Ranking nanobody variants against a luciferase-like protein

The target is a bacterial luciferase-like domain-containing protein.

Target sequence: MKRIGFLSFGHHHGPGQAGSPDAAEALRDHIELAVAAEDVGVDGAYLRVHHFAPQLASPWPLLAAMAARTSRIELGTGVIDMRYENPLMSAELAATADLISGGRLQLGISRGSPETAVRGYESFGFVPSDRETDADMARRHTELFRGAIDGAGVAMSDPRMTGVSQPLMVQPHSPASGSGSGGAPAPARAPSGPPSRA

Starting nanobody, numbered sequentially along its chain: EVQLVESGGGLVQPGRSLTLSCAASGFTTSSYTMGWYRQAPGKQRELVAAINATQTVYIDSVRGRFTISRDNAKNSIYLQMNSLRPEDTALYYCARRDYGQPSSSGFNYWGQGTQVTVSS

Modelled complex:
Amino acid sequence: MKRIGFLSFGHHHGPGQAGSPDAAEALRDHIELAVAAEDVGVDGAYLRVHHFAPQLASPWPLLAAMAARTSRIELGTGVIDMRYENPLMSAELAATADLISGGRLQLGISRGSPETAVRGYESFGFVPSDRETDADMARRHTELFRGAIDGAGVAMSDPRMTGVSQPLMVQPHSPASGSGSGGAPAPARAPSGPPSRA
Amino acid sequence: EVQLVESGGGLVQPGRSLTLSCAASGFTTSSYTMGWYRQAPGKQRELVAAINATQTVYIDSVRGRFTISRDNAKNSIYLQMNSLRPEDTALYYCARRDYGQPSSSGFNYWGQGTQVTVSS
Repeated sequence: MKRIGFLSFGHHHGPGQAGSPDAAEALRDHIELAVAAEDVGVDGAYLRVHHFAPQLASPWPLLAAMAARTSRIELGTGVIDMRYENPLMSAELAATADLISGGRLQLGISRGSPETAVRGYESFGFVPSDRETDADMARRHTELFRGAIDGAGVAMSDPRMTGVSQPLMVQPHSPASGSGSGGAPAPARAPSGPPSRA
Repeated sequence: EVQLVESGGGLVQPGRSLTLSCAASGFTTSSYTMGWYRQAPGKQRELVAAINATQTVYIDSVRGRFTISRDNAKNSIYLQMNSLRPEDTALYYCARRDYGQPSSSGFNYWGQGTQVTVSS
């Protein structure tokens, strides 16, 4: 049986235009489309992430809202730009959304693509170190993210608080993935989706 | 006042085509996920197709045969039904989905429906 999915860009009108959709309408409407898609038997709904554009940006709140309103449809991204993500914070957000969904999250990630903003990730506080490119930084973020979702210790407990000094993993933890290879994650891709323009 | 008015139904032979129309007033269709539902005699109403500002979805039995679309200038949505089969015989409803409603209802506003009958 074929798997059918779709990729959403969430284009919206800018501020001050009375037409539709505006940003709030686009976000709410996308949640309702995911519910309708599940009702008609679509296998997956995926978000395209953009920054500094009138389109879908942070995927995490929307994935959680879609997860709470659905029970079977796969949810995810194609793709998150790992230049714009704090990898440990993203591990918290991904695990939270995945647990809410009952293990239905499939996240595609990238090391960057052409975009409107000049080094927009630096405005988010992510500056490549002296010897790395932005793609290298994204790879480093990806490796940290992957390790964190697999349960790697990334901090140490304070023995004055806990009685022992030991590695701590990011919480919450979703046990759904078993890919703990330590390599760069392979994106899960929806089979649909002619490109849309920014 | 929100109103949805369906039209375009009729009696047709198998393999033929029909276009259903839904004229909306009291709201802007591009602000909502809109849907076409159908109800055959003695059956529960089922979602056939839905559309938001950028995306469309369909049930398997109509994918490739039916196309949902929207005309923002006319504030209307359409269902182009090609290669019609006897199993497509039903009363077809246009509906608006409201955010925050219980998922079991799915829709708050319905039209009166338009009958499609496919028979030899």

All structures and outcomes here are computed predictions, and none has been measured.

Problem 1. The starting nanobody is the first working design. How does it fare with T28L in CDR1 and V57Q in CDR2?

Solution. It ranks far worse. Binder T28 only grazes target S20, but binder V57 rests against a hydrophobic patch of target F6, L33, A37, V40 and V42. The variant cannot be placed reliably on the target. A polar glutamine in that patch is the likelier cause, though this step does not separate the mutations.

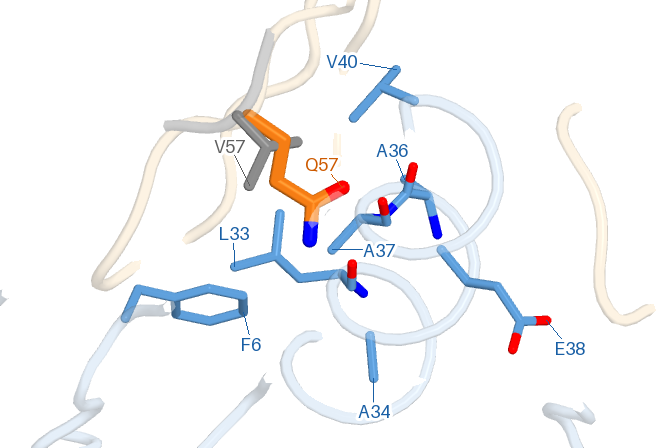
V57Q overlaid on the working design's pose near target F6, L33, A37 and V40, with the old side chain gray, the new one orange and target residues blue. These views use one predicted model apiece and draw its polar contacts as dashes; some don't hold up in repeat predictions, and the text doesn't count them.

Problem 2. What does A53R in CDR2 do to the starting design?

Solution. The variant ranks far worse. Binder A53 touches target P21 and hydrogen-bonds through its backbone to target D29. With arginine, no dependable binding mode emerges, suggesting that the long side chain is hard to accommodate with these neighbours and in this pose.

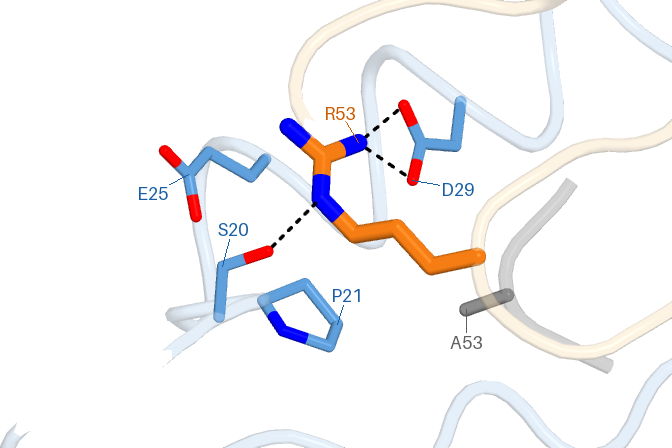
A53R beside target S20, P21, E25 and D29.

Problem 3. How do the CDR1 mutations S30Y and T33R fare together?

Solution. They rank far worse. Binder S30 hydrogen-bonds to target S20, while binder T33 hydrogen-bonds to target D29 and lies against target L33. The modelled complex becomes uncertain once both small residues are enlarged. Crowding or lost hydrogen bonds could explain this, at either position.

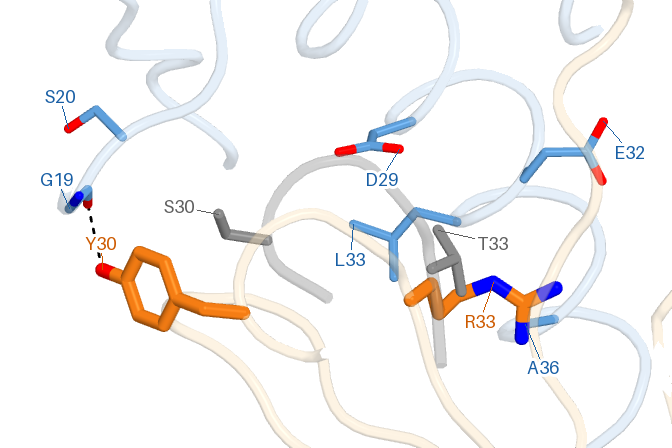
S30Y and T33R with target S20, D29, E32 and L33.

Problem 4. What follows from S31E in CDR1 with Y99M in CDR3?

Solution. This pair ranks far worse. Binder S31 hydrogen-bonds to target E25, and binder Y99 leans on target R28. The new side chains cannot be located with confidence. Glutamate may be repelled by target E25, and methionine lacks tyrosine's ring and hydroxyl, so either could be responsible.

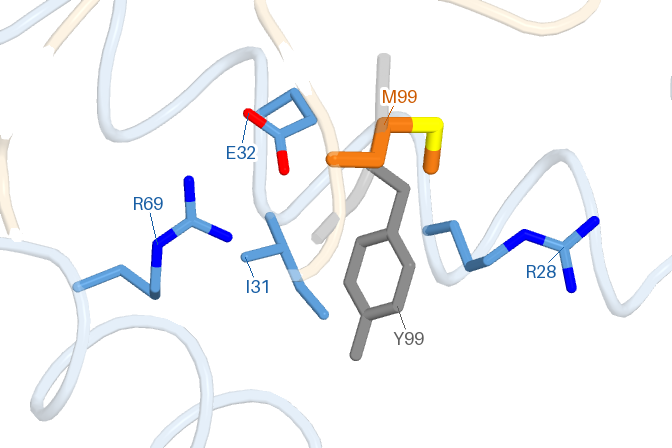
Y99M near target R28, I31, E32 and R69.

Problem 5. Where does R97L in CDR3 rank?

Solution. It ranks far worse than the working design. Binder R97 forms a salt bridge with target E32, although it also sits near the like-charged target R69. Leucine removes both charge interactions and leaves no trustworthy pose, so the attraction probably outweighs the repulsion.

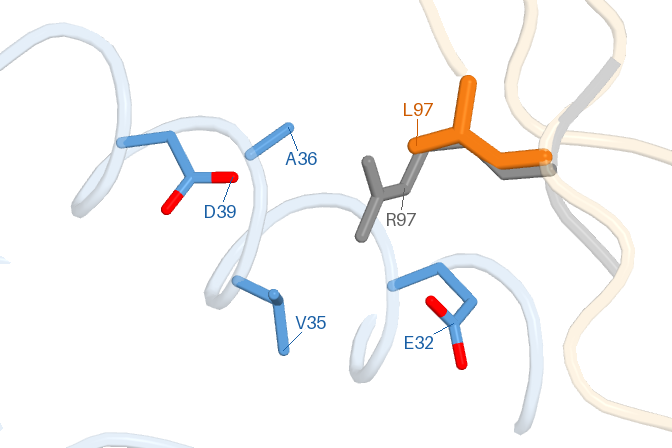
R97L overlaid on the working design's pose, near target E32, V35, A36 and D39.

Problem 6. What is the effect of I59Y in CDR2?

Solution. The design ranks far worse. Binder I59 makes a hydrophobic contact with target V40, and the tyrosine variant has no well-defined placement. A larger ring with a polar tip may suit this spot less well than an aliphatic side chain.

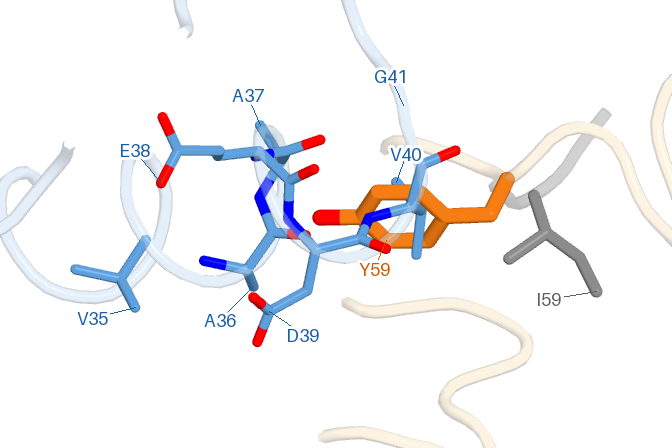
I59Y overlaid on the working design's pose, near target A36, D39 and V40.

Problem 7. How does Q55F in CDR2 compare?

Solution. Phenylalanine ranks far worse. Binder Q55 lies against target F6 and L33 and hydrogen-bonds to the backbone of target L7. Phenylalanine's side chain cannot make that bond, and the predicted arrangement becomes unreliable. The polar link may matter in this particular pose.

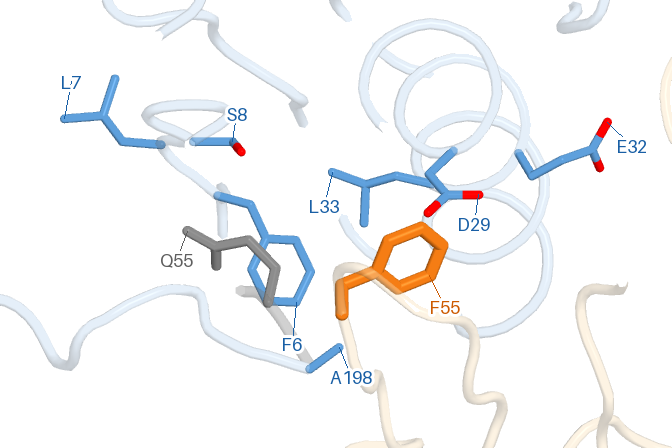
Q55F with target F6, L7, S8 and L33.

Problem 8. What happens with N52V in CDR2?

Solution. It ranks far better and becomes the working design. Binder N52 contacts target D29 and L33 without a hydrogen bond. Valine keeps those contacts and adds target E32. Burying an amide without a partner is costly, so a compact nonpolar side chain plausibly sits more comfortably against this helix.

The pose also shifts. Binder framework residue L47 gains contact with target D39, binder A53 settles against target D29, and binder V57 reaches target A36. Binder S31 lets go of target E25, and binder T33 loses its backbone hydrogen bond to target D29. One mutation has changed the surroundings of several other positions.

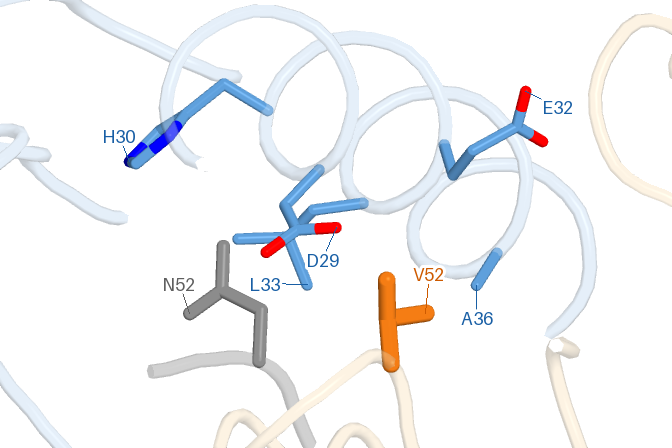
N52V against target D29, E32 and L33.

Problem 9. With V52 carried forward, how do T33V in CDR1 and A53R in CDR2 fare?

Solution. Together they rank far better, and both enter the working design. Binder T33 only brushes target E32 and A36, whereas V33 sits firmly against E32. Binder A53 contacts target D29, but R53 forms a salt bridge with it, hydrogen-bonds to target S20 and lies along target P21 and E25. A hydrogen bond from binder S103 to target E38 is lost.

Arginine's charge and reach appear to suit this acidic area. Since the same mutation ranks far worse in step 2, it probably depends on V52 and the shifted pose, on V33, or on both. This step cannot divide the credit between its mutations.

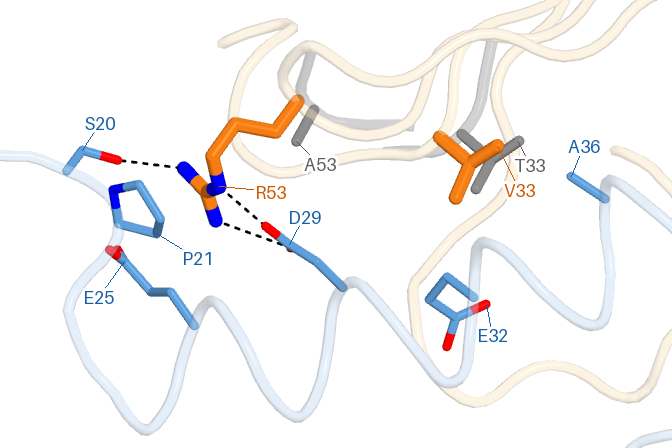
T33V and A53R with target S20, P21, E25, D29 and E32.

Problem 10. The working design now carries V33, V52 and R53. What does G100K in CDR3 do?

Solution. Lysine ranks far worse. Binder G100 hydrogen-bonds through its backbone to target E32, and the variant finds no convincing pose. Glycine may permit a loop shape or close approach that a large side chain disturbs, even one opposite in charge to that glutamate.

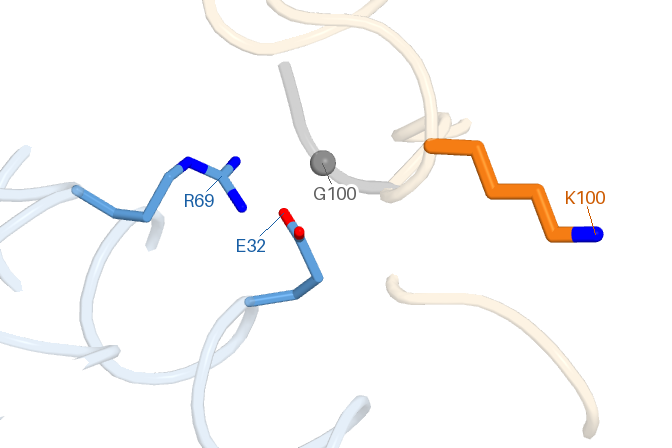
G100K near target E32 and R69.

Problem 11. How does the CDR3 charge reversal R97E rank?

Solution. The reversal ranks far worse. Binder R97 now forms salt bridges with target E32 and D39, hydrogen-bonds to the E32 backbone and touches target V35. The variant's placement is uncertain, but glutamate would probably be repelled by those acids. Together with R97L, this points to a need for positive charge here.

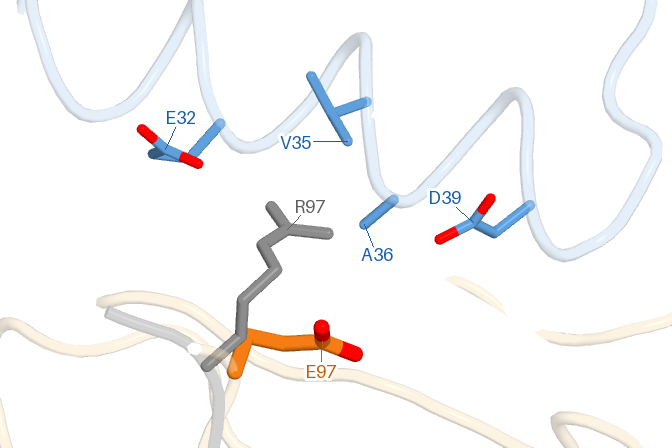
R97E overlaid on the working design's pose, near target E32, V35 and D39.

Problem 12. What comes of pairing Q55D in CDR2 with Y99R in CDR3?

Solution. The result ranks far worse. Binder D55 retains contact with target L33 but loses glutamine's hydrogen bond to target H30. Binder Y99 spreads across target R28, D29 and E32 and hydrogen-bonds to D29, whereas R99 merely skims E32. The greater loss of contact suggests position 99 as the main cause, without isolating it.

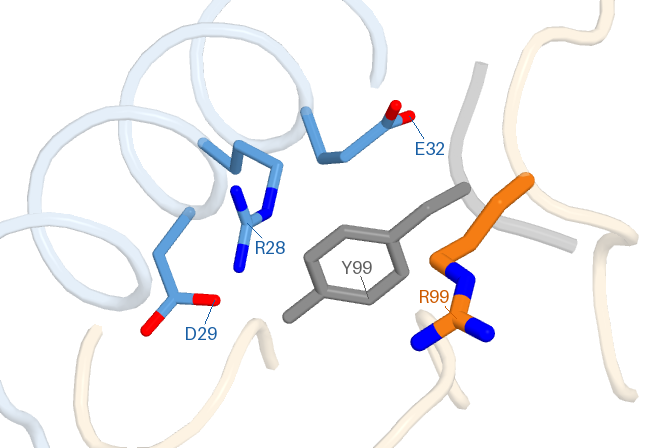
Y99R beside target R28, D29 and E32.

Problem 13. How does the design respond to Q101W in CDR3?

Solution. It ranks far worse. Binder Q101 hydrogen-bonds to target R69 through its backbone, and the tryptophan variant cannot be positioned with confidence. Tryptophan could in principle keep a backbone bond, so the contacts do not explain the drop.

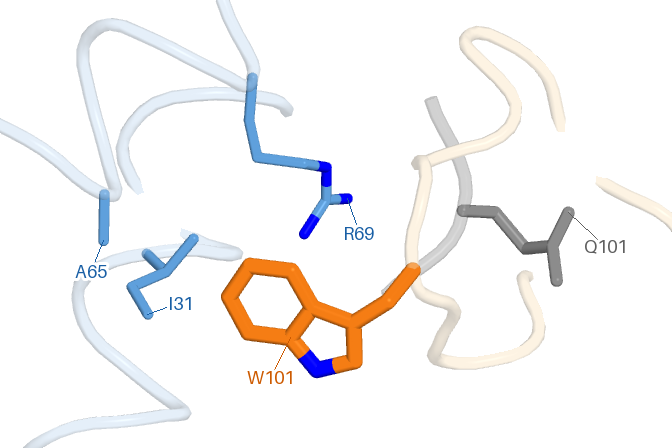
Q101W overlaid on the working design's pose, near target I31, A65 and R69.

Problem 14. Where do G100W and S103K, both in CDR3, leave the design?

Solution. The double mutant ranks far worse. Binder W100 preserves glycine's backbone hydrogen bond to target E32. Binder S103 has faint contact with target V35, E38, D39 and R69, and K103 has no consistent partner. These small differences do not account for the outcome, though G100K also suggests that the loop tolerates bulk poorly at position 100.

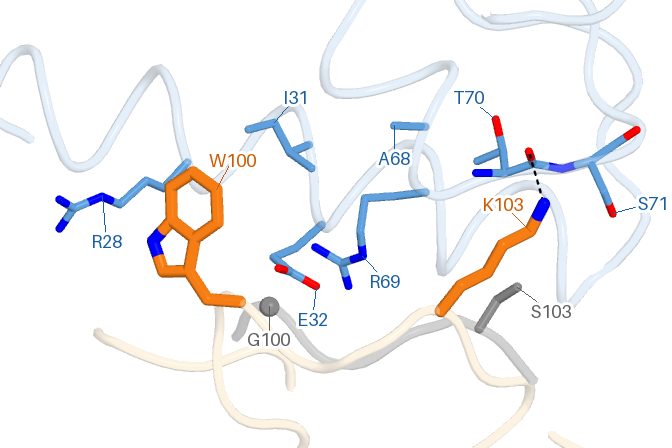
G100W and S103K with target R28, E32 and R69.

Problem 15. What is the result of R53L in CDR2?

Solution. Leucine ranks far worse. It still touches target P21 and D29, but gives up the salt bridge to D29, the hydrogen bond to target S20 and the contact with target E25. Binder R97 is no longer close to target R69, yet that does not compensate. This single mutation shows that R53 matters in the working design, probably through its charged, hydrogen-bonding tip.

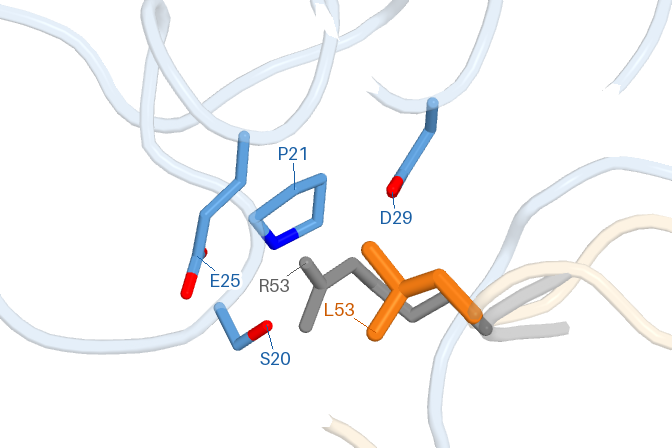
R53L beside target S20, P21, E25 and D29.

Problem 16. How does Q55Y in CDR2 fare?

Solution. It ranks about the same, and the working design keeps Q55. Tyrosine still contacts target L33 and rests against target H30 instead of hydrogen-bonding to it. The contrast with Q55F may reflect the shifted pose or tyrosine's hydroxyl.

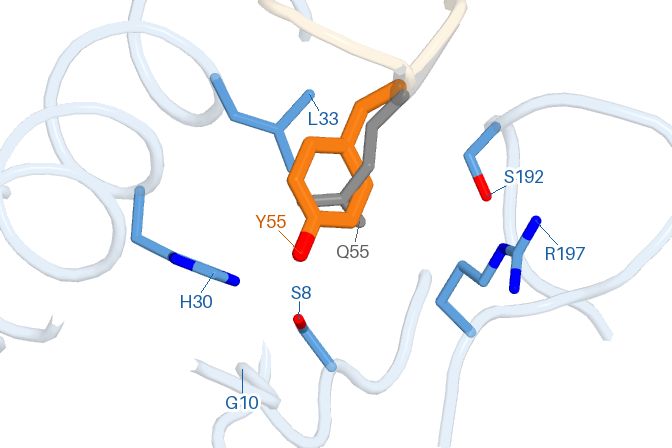
Q55Y near target S8, H30 and L33.

Problem 17. What do S31D in CDR1 and Y99F in CDR3 do together?

Solution. They rank worse. Binder position 31 has no stable target contact before or after. Binder F99 keeps contact with target E32, but loses the hydrogen bond to target D29 and the contacts with target R28 and D29. Tyrosine's hydroxyl may hold the ring in place, although added negative charge near an acidic surface could also contribute.

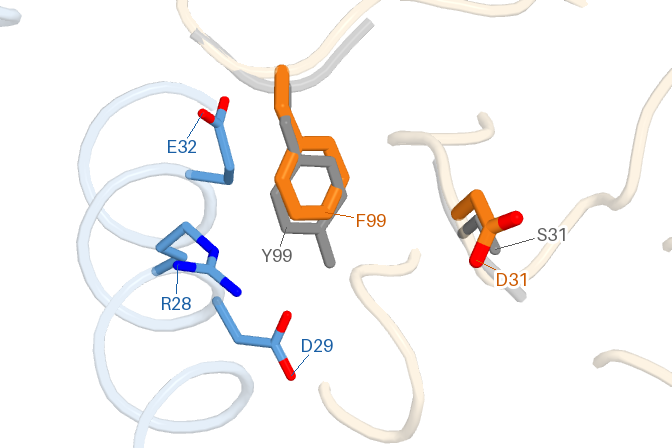
S31D and Y99F with target R28, D29 and E32.

Problem 18. How do Q55K and Y58V in CDR2 compare with the working design?

Solution. The ranking is essentially unchanged, and neither mutation is kept. Binder K55 stays against target L33 and trades the hydrogen bond to target H30 for one to the backbone of target A198. Binder position 58 only grazes target V40 as either residue. Both positions seem tolerant, unless their effects cancel.

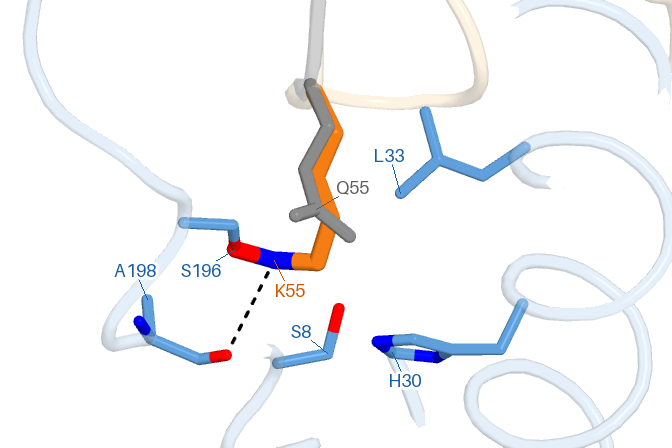
Q55K near target H30, L33 and A198.

The best design overall is that of step 9, which carries T33V, N52V and A53R. It ranks far better than the start, and its interface is predicted with confidence.

Final sequence: EVQLVESGGGLVQPGRSLTLSCAASGFTTSSYVMGWYRQAPGKQRELVAAIVRTQTVYIDSVRGRFTISRDNAKNSIYLQMNSLRPEDTALYYCARRDYGQPSSSGFNYWGQGTQVTVSS

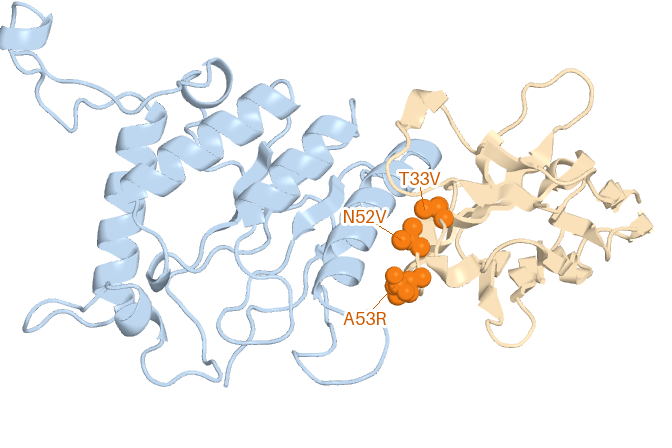
The final complex, with the target pale blue, the binder pale orange and the side chains of T33V, N52V and A53R as orange spheres.

The predictions favor a binder that meets the target's acidic helix with well-placed positive charge. Binder R53 pairs with target D29, and binder R97 with target E32 and D39. Compact nonpolar side chains accompany them: valine at binder position 52 against target D29, E32 and L33, and valine at binder position 33 against target E32. Arginine at 53 is favored with these valines present, but not on its own in the starting design.

In CDR3, the predictions favor tyrosine at 99, with its hydroxyl on target D29, and keeping binder G100 and Q101, whose backbones bond to target E32 and R69 respectively. Aliphatic binder residues L47, V57 and I59 cover the hydrophobic area around target V40. Binder position 55 is more permissive in the final pose, accepting glutamine, tyrosine or, alongside Y58V, lysine.

The predictions argue against removing the positive charge at binder positions 53 or 97 and against bulky replacements at 59, 100 or 101. Less certainly, because the evidence comes from paired mutations, they also disfavor a polar residue at 57 and replacing Y99.